Target, methylaspartate mutase from Amycolatopsis (possibly a single domain): MKIVLCGLDPAAWSLLALQVVLERAGHDLRALGARPPIEVILGACRRERPGCLLLSTALGADGTPVLRRVRAGLAPARLPVVLAGRLGGTRDELLARGFDEVFPVAATDPGAAVAALRAYLAQAVVGGKAGENPPYHPRRVSPGVR

Starting minibinder, 87 residues: SKEKLEEMGKEFMEIAKEAKKEYDEIKEKSPEKVKELEEEVKKKLNELIDKYPELEDEIQGLVGLFLFFGIGILEAVEEMIEKIVNS

Predicted starting complex, target first:
């Protein structure tokens, strides 16, 4: 899957290891680094047509402003936006804000969130909401898919 | 093995510590210098994973610790690795 990766923290060093793991799993990552301007995020999403925007934070940063800007800037297309790391809210709160999924890391089992993220991305490739662009799931009436 | 896990954990932390040191030593964080460092770090991480193919789950755990603590809290990540190795 094509993935746009963006850090919400001032430094994005923790994302390099995540990027390596996801790339070795067969995903094509466009890493934008730490706190890119929103226009850079939108430009990458429009150009790359990814199956997912992955936001990450180790500081509990609020990704909702980025989510809202991406939803507005890509309308009517709906790009899945997911959040991983040390999160500043519960799963229910973050889903209510409009994230498509969240992957909170707990120090007691830190690999579980990475495994869940990989499983989510793998299911999206098979036929979920975040399939390949365009469309990310099959249309029954469209001739000439892909 | 516990010995391989300890070796891998030390190598991972050496990569992270050297990356932080090199980043902090860049006087002007030009996009080119930062990208060059990031590519070097990714290369070292790939070599580490290739060296310990049986430890994929444990490497995923280290990635999770980095996502939880961030690189700026390397001491906390190192302490957690030592607890995991010695448990």
């Amino acid at each position: 899957m094509k993935i746009v990766l963006c850090g919400l923290d001032p430094a994005a060093w923790s994302l390099l290891a995540l990027q390596v793991v996801l790339e070795r799993a067969g995903h094509d990552l466009r890493a934008l680094g730490a706190r890119p301007p929103i226009e850079v995020i939108l430009g990458a999403c429009r150009r790359e047509r990814p199956g997912c925007l992955l936001l990450s934070t180790a500081l509990g940063a609020d990704g909702t402003p980025v989510l809202r800007r991406v939803r507005a800037g890509l309308a009517p297309a709906r790009l899945p936006v997911v959040l991983a790391g040390r999160l500043g809210g519960t799963r229910d709160e973050l889903l209510a804000r409009g994230f498509d999924e969240v992957f909170p890391v707990a120090a007691t089992d830190p690999g579980a969130a990475v495994a869940a993220l990989r499983a989510y991305l793998a299911q999206a490739v098979v036929g979920g909401k975040a399939g390949e662009n365009p469309p990310y799931h099959p249309r029954r009436v469209s001739p000439g898919v892909r | 093995s516990k010995e391989k896990l300890e070796e891998m954990g030390k190598e991972f932390m050496e990569i992270a510590k050297e990356a932080k040191k090199e980043y902090d030593e860049i006087k002007e964080k030009s996009p080119e210098k930062v990208k060059e460092l990031e590519e070097e770090v990714k290369k070292k991480l790939n070599e580490l994973i290739d060296k310990y193919p049986e430890l994929e789950d444990e490497i995923q755990g280290l990635v999770g610790l980095f996502l939880f603590f961030g690189i700026g809290i390397l001491e906390a990540v190192e302490e957690m690795i030592e607890k995991i190795v010695n448990s």

The site comprised a largely hydrophobic target helix running from W13 to the charged E23 and R24, a second helical stretch bearing P110, V114 and R118, and loops around R86 and V105. Binder helix 2 lay along the first helix, while binder helix 3 reached both helices and the loops. All structures and binding outcomes were computed, with a model scoring each interface, and none was measured. Each design was compared with the best so far, termed the parent sequence.

L45->F with N46->I, in binder helix 2, was predicted to be very harmful. L45 had rested against target L16, A17 and V20, and N46 had hydrogen-bonded to target R24. The variant could not be placed reliably, so crowding by the ring and loss of the polar bond were only possible explanations.

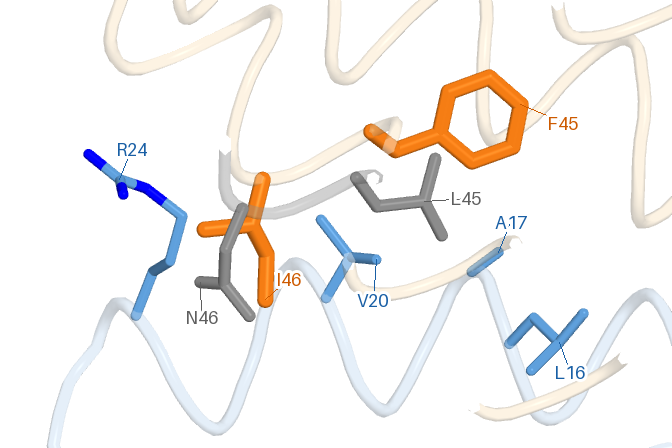
L45->F and N46->I near target L16, A17, V20 and R24, with old side chains gray, new ones orange and target residues blue. Dashes in these pictures mark polar contacts in a single prediction; a bond that most other predictions lack is treated as absent in the text.

F12->M in helix 1 with K42->Y in helix 2 was far inferior by the score. Binder F12 had touched target A17, while K42 had lain across target L16 and V20 and paired with E23. No dependable binding mode emerged, although tyrosine could not have supplied that salt bridge.

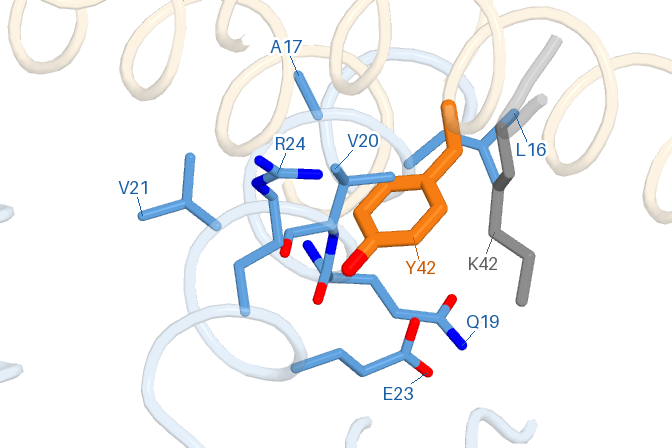
K42->Y laid onto the earlier design's pose, near target L16, V20 and E23.

G64->L, in helix 3, was predicted to be helpful and was carried forward. Glycine had only grazed the target, whereas leucine packed against target V21, P110 and V114, probably filling a hydrophobic gap between the helices. The binder also shifted, bringing its E38 and V41 onto target W13 and drawing its K42 and L45 off target V20.

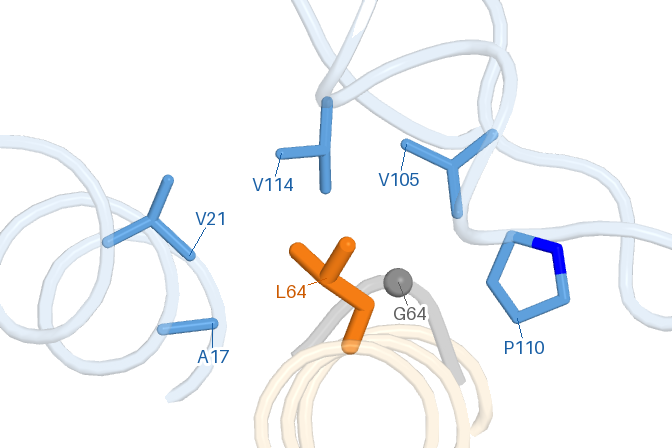
G64->L among target A17, V21, V105, P110 and V114.

L67->G with F69->Y, both in helix 3, was superior by the score and became the parent sequence. Leucine's contacts with target W13, L16 and A17 gave way to a main-chain hydrogen bond between glycine and target S14, perhaps because the backbones could approach more closely. Tyrosine kept the ring's packing on target R86 and V105 to A107, and added hydrogen bonds to the V105 and A107 backbone. Either substitution could have supplied the gain.

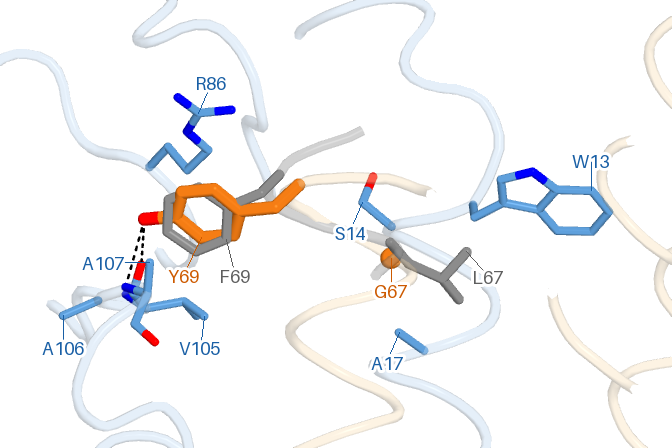
L67->G and F69->Y with target W13, S14, R86, V105 and A107.

Together, Q60->E, G61->A and I71->M in helix 3 were predicted to be harmless, but were not retained. Glutamate turned a hydrogen bond with target R118 into a salt bridge while losing contact with target V114. Alanine remained at the fringe of target P110 and G111, and neither residue at binder position 71 engaged the target steadily.

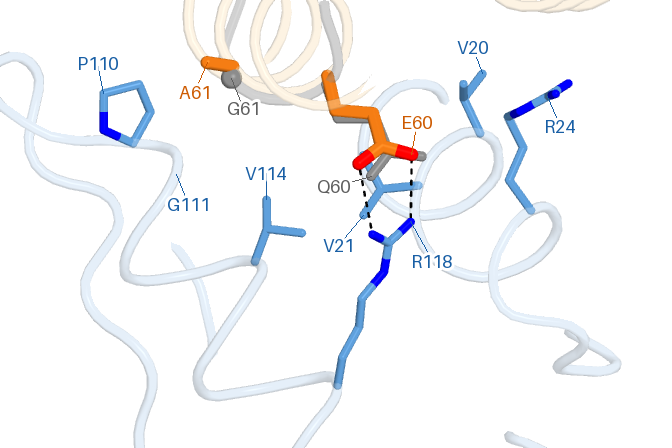
Q60->E and G61->A with target V21, P110, V114 and R118.

Y23->M in helix 1 with F66->L in helix 3 scored level with the parent sequence, which was kept. Methionine held target W13 but lost A12, leucine only brushed W13, and binder L37 let go of it. Neither aromatic ring appeared essential beside this tryptophan.

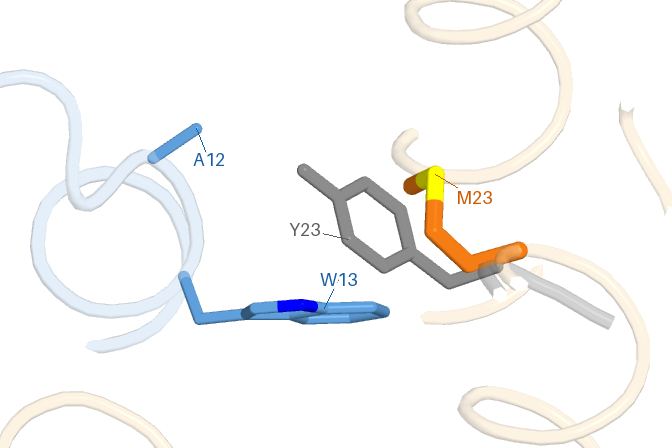
Y23->M beside target A12 and W13.

E38->L, in helix 2, was predicted to be harmless and was not adopted. Glutamate had made only glancing contacts, and leucine settled against target A12 and W13. Contacts lost elsewhere, between binder L37 and target W13 and between binder L64 and target V105, may have offset this packing.

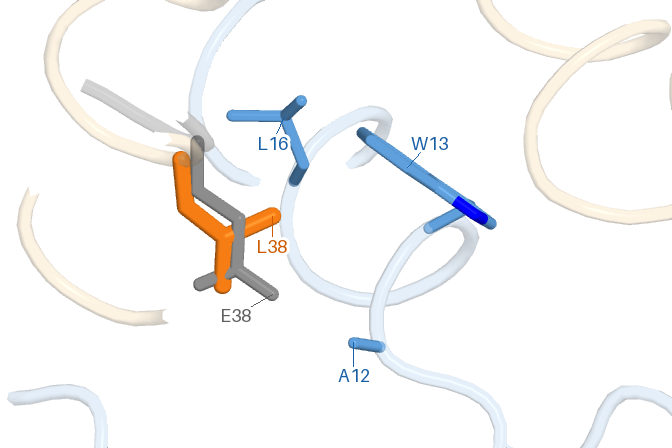
E38->L with target A12, W13 and L16.

G67->Q with F68->L, in helix 3, was predicted to be strongly harmful. Glutamine leaned on target W13 but forfeited the backbone bond to S14. Phenylalanine had occupied a pocket formed by target S14, L18, T57, A58, G85, R86 and V105, and the smaller leucine no longer reached the first three. Both losses plausibly contributed.

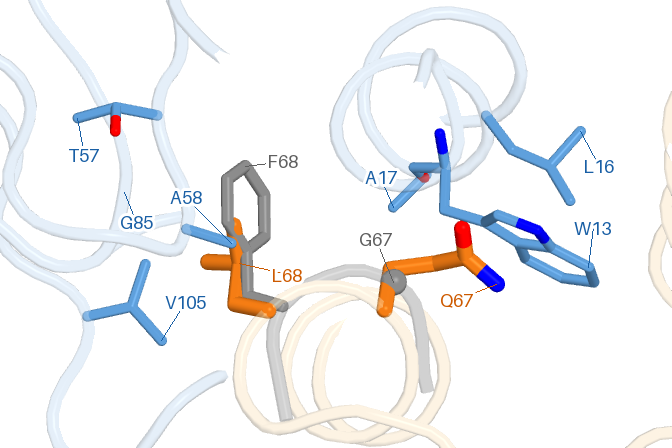
G67->Q and F68->L with target W13, T57, A58, G85 and V105.

The design combining L37->K in helix 2 with L65->Y and F68->L in helix 3 was far inferior by the score. Lysine gave up the contact with target W13, while tyrosine preserved those with target A107 and P110. Binder L68 kept the backbone hydrogen bond with target R86 but again missed L18 and T57, suggesting an underfilled pocket, although this substitution was not isolated.

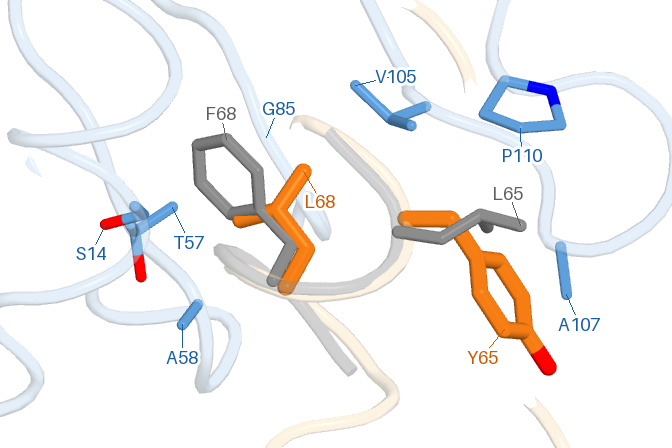
L65->Y and F68->L with target S14, T57, V105, A107 and P110.

G61->A alone left the score essentially unchanged, and the parent sequence stood. The added methyl group met target P110, which glycine had scarcely reached. This part of helix 3 apparently had room for a small side chain but gained little from it.

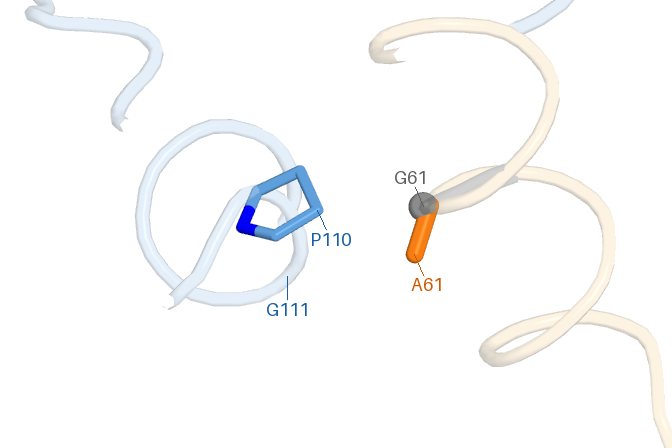
G61->A beside target P110 and G111.

D50->F in helix 2 with Q60->F in helix 3 was predicted to be very harmful. Binder position 50 lost its salt bridge to target R24, and binder N46 lost its hydrogen bond to the same arginine. F60 lay against target V21, R24 and V114 but lacked glutamine's bond to R118. Nonpolar contact seemed a poor replacement for polar partners to these arginines.

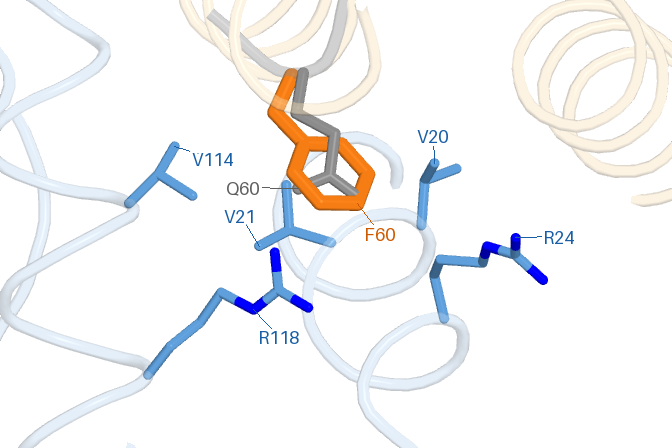
Q60->F among target V21, R24, V114 and R118.

N46->W and I49->Y in helix 2, with F68->Q in helix 3, gave a design far inferior by the score. Both new rings contacted target R24, but asparagine's hydrogen bond to it disappeared. Glutamine largely vacated the phenylalanine pocket, the binder shifted, and its D57 separated from target R118. Loss of a hydrophobic anchor was a plausible cause, though inseparable from the helix 2 changes.

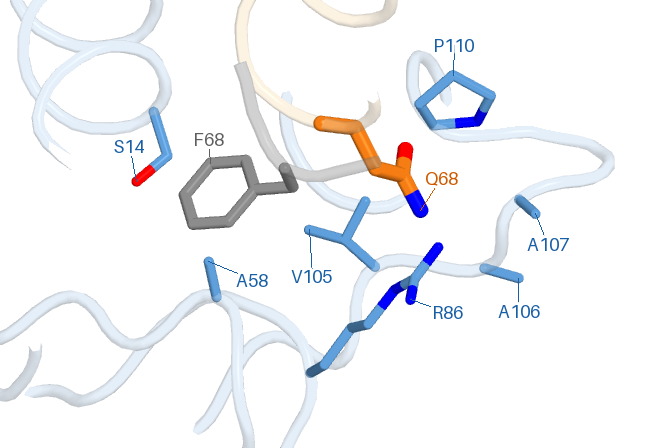
F68->Q with target S14, A58, R86, V105 and P110.

V41->I in helix 2 with Q60->K in helix 3 was predicted to be harmless and was not carried forward. Isoleucine reproduced valine's packing on target W13 and L16. Lysine lost the bond to target R118 but kept V21 and V114 and reached R24, suggesting that a flexible chain of either charge could serve at binder position 60.

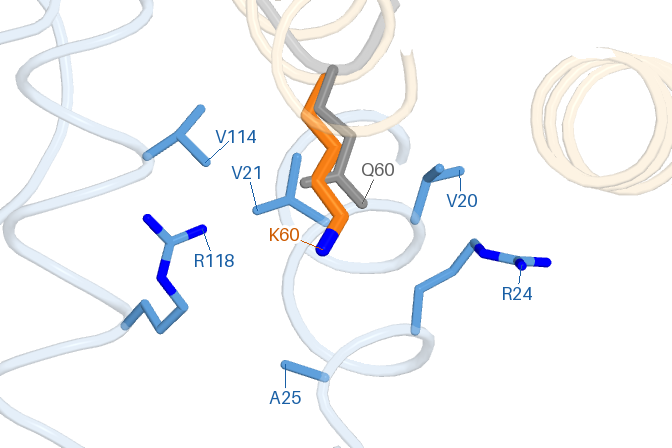
Q60->K among target V21, R24, V114 and R118.

A16->V in helix 1, with Q60->E and V63->I in helix 3, was equivalent by the score, leaving the parent sequence in place. Binder position 16 had no stable target contact before or after. Glutamate again paired with target R118 while losing V114, and isoleucine kept target A17 but lost V20.

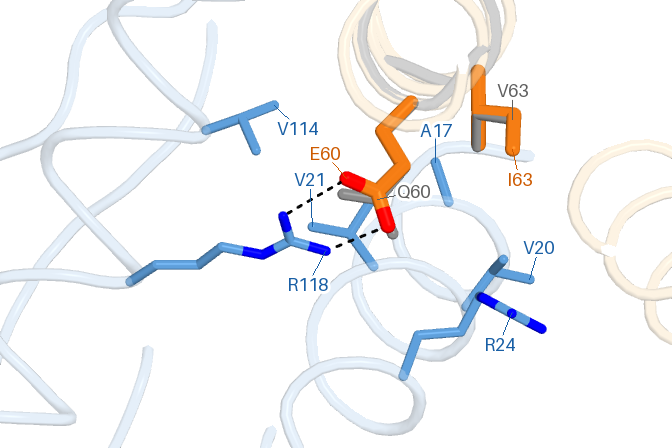
Q60->E and V63->I with target A17, V20, V114 and R118.

E56->Q and Q60->E in helix 3, with the loop substitution I73->D, were predicted to be helpful, and all three entered the parent sequence. E60 formed a salt bridge with target R118 while keeping both V21 and V114. However, binder position 56 surrendered salt bridges to target R24 and R118, and position 73 left target A107. Elsewhere, binder L64, I71 and M80 gained target L18, W13 and T108, respectively, as some other packing on W13 and L16 lapsed. These mixed changes did not clearly explain the gain, and Q60->E had brought none in earlier combinations.

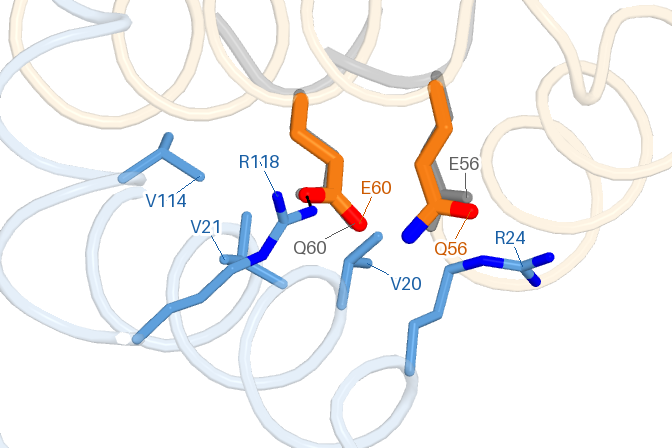
E56->Q and Q60->E with target V21, R24, V114 and R118.

V41->F, K42->Q and I49->Y, all in helix 2, were jointly inferior by the score. The rings added contacts with target L16 and V20, but glutamine lost lysine's salt bridge to target E23, and binder D57 lost its bridge to target R118. The missing charge pairs may have outweighed the extra packing.

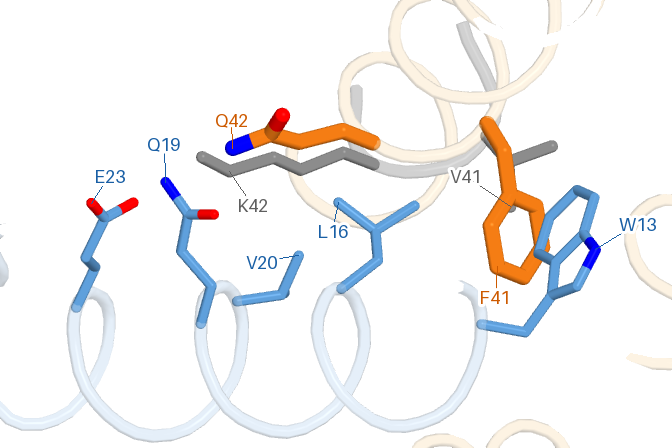
V41->F and K42->Q with target W13, L16, V20 and E23.

L45->I with N46->Q, in helix 2, was predicted to be harmful. Isoleucine gained target V20 as binder V63 lost it. The longer glutamine did not reproduce asparagine's hydrogen bond to target R24, suggesting that side-chain length mattered there as well as polarity.

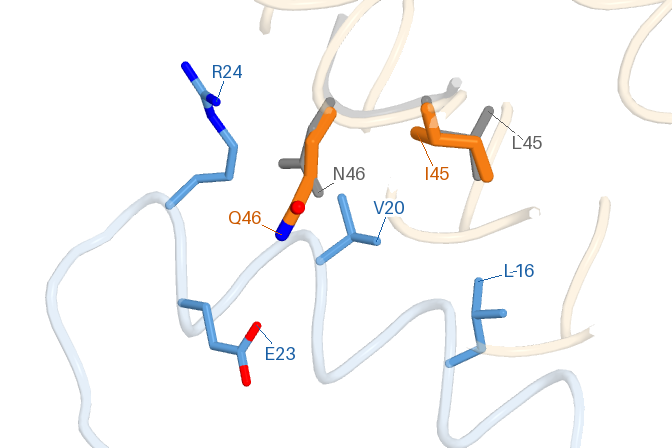
L45->I and N46->Q with target L16, V20, E23 and R24.

G61->A, applied to the updated parent sequence, was again predicted to be harmless and was not kept. Alanine contacted target P110 as before, and minor rearrangements, including binder F68 exchanging packing on target R86 for A84, brought no net benefit.

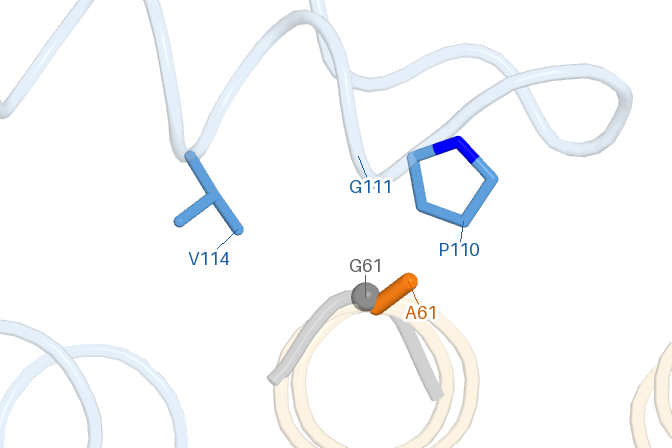
G61->A beside target P110, G111 and V114.

E38->G in helix 2, with E60->W and G61->Y in helix 3, was far inferior by the score. Glycine shed most packing on target W13 and L16, tryptophan touched target R118 without a salt bridge, and tyrosine met target G111. Binder D57 also lost R118, and binder L64 lost target L18 and V105, suggesting that the large rings disturbed the seating of helix 3.

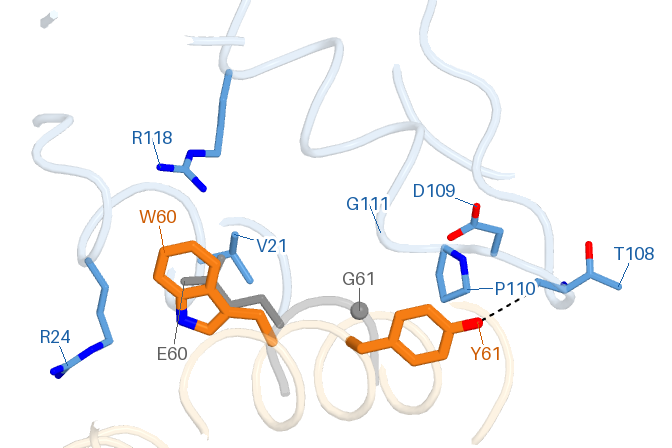
E60->W and G61->Y with target V21, P110, G111 and R118.

The best design carried E56->Q, Q60->E, G64->L, L67->G, F69->Y and I73->D. Its interface was modelled with confidence, and it was far superior to the start by the score.

Final sequence: SKEKLEEMGKEFMEIAKEAKKEYDEIKEKSPEKVKELEEEVKKKLNELIDKYPELQDEIEGLVLLFGFYGIGDLEAVEEMIEKIVNS

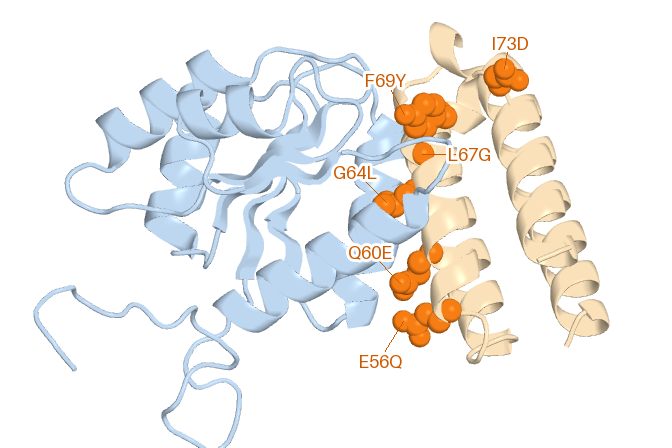
The whole final complex, with the target pale blue, the binder pale orange and side chains differing from the start as orange spheres.

Overall, the predictions favored a hydrophobic core on binder helix 3, with leucine at 64 between the target helices, the only gain traced to a single substitution, and phenylalanine at 68 reaching target L18 and T57. Beside these, they favored glycine at 67 with tyrosine at 69, both hydrogen-bonded to target backbone. At the charged rim, the preferred design paired binder K42 with target E23, N46 and D50 with target R24, and D57 and E60 with target R118.

Binder position 60 accepted glutamine, glutamate or lysine, position 61 accepted glycine or alanine, and several contacts around target W13 were exchangeable. The predictions disfavored designs that replaced binder F68 with leucine or glutamine, removed the polar contacts at 42, 46 or 50, or put aromatic rings at 60 or 61, although each of these cautions rested on combined substitutions.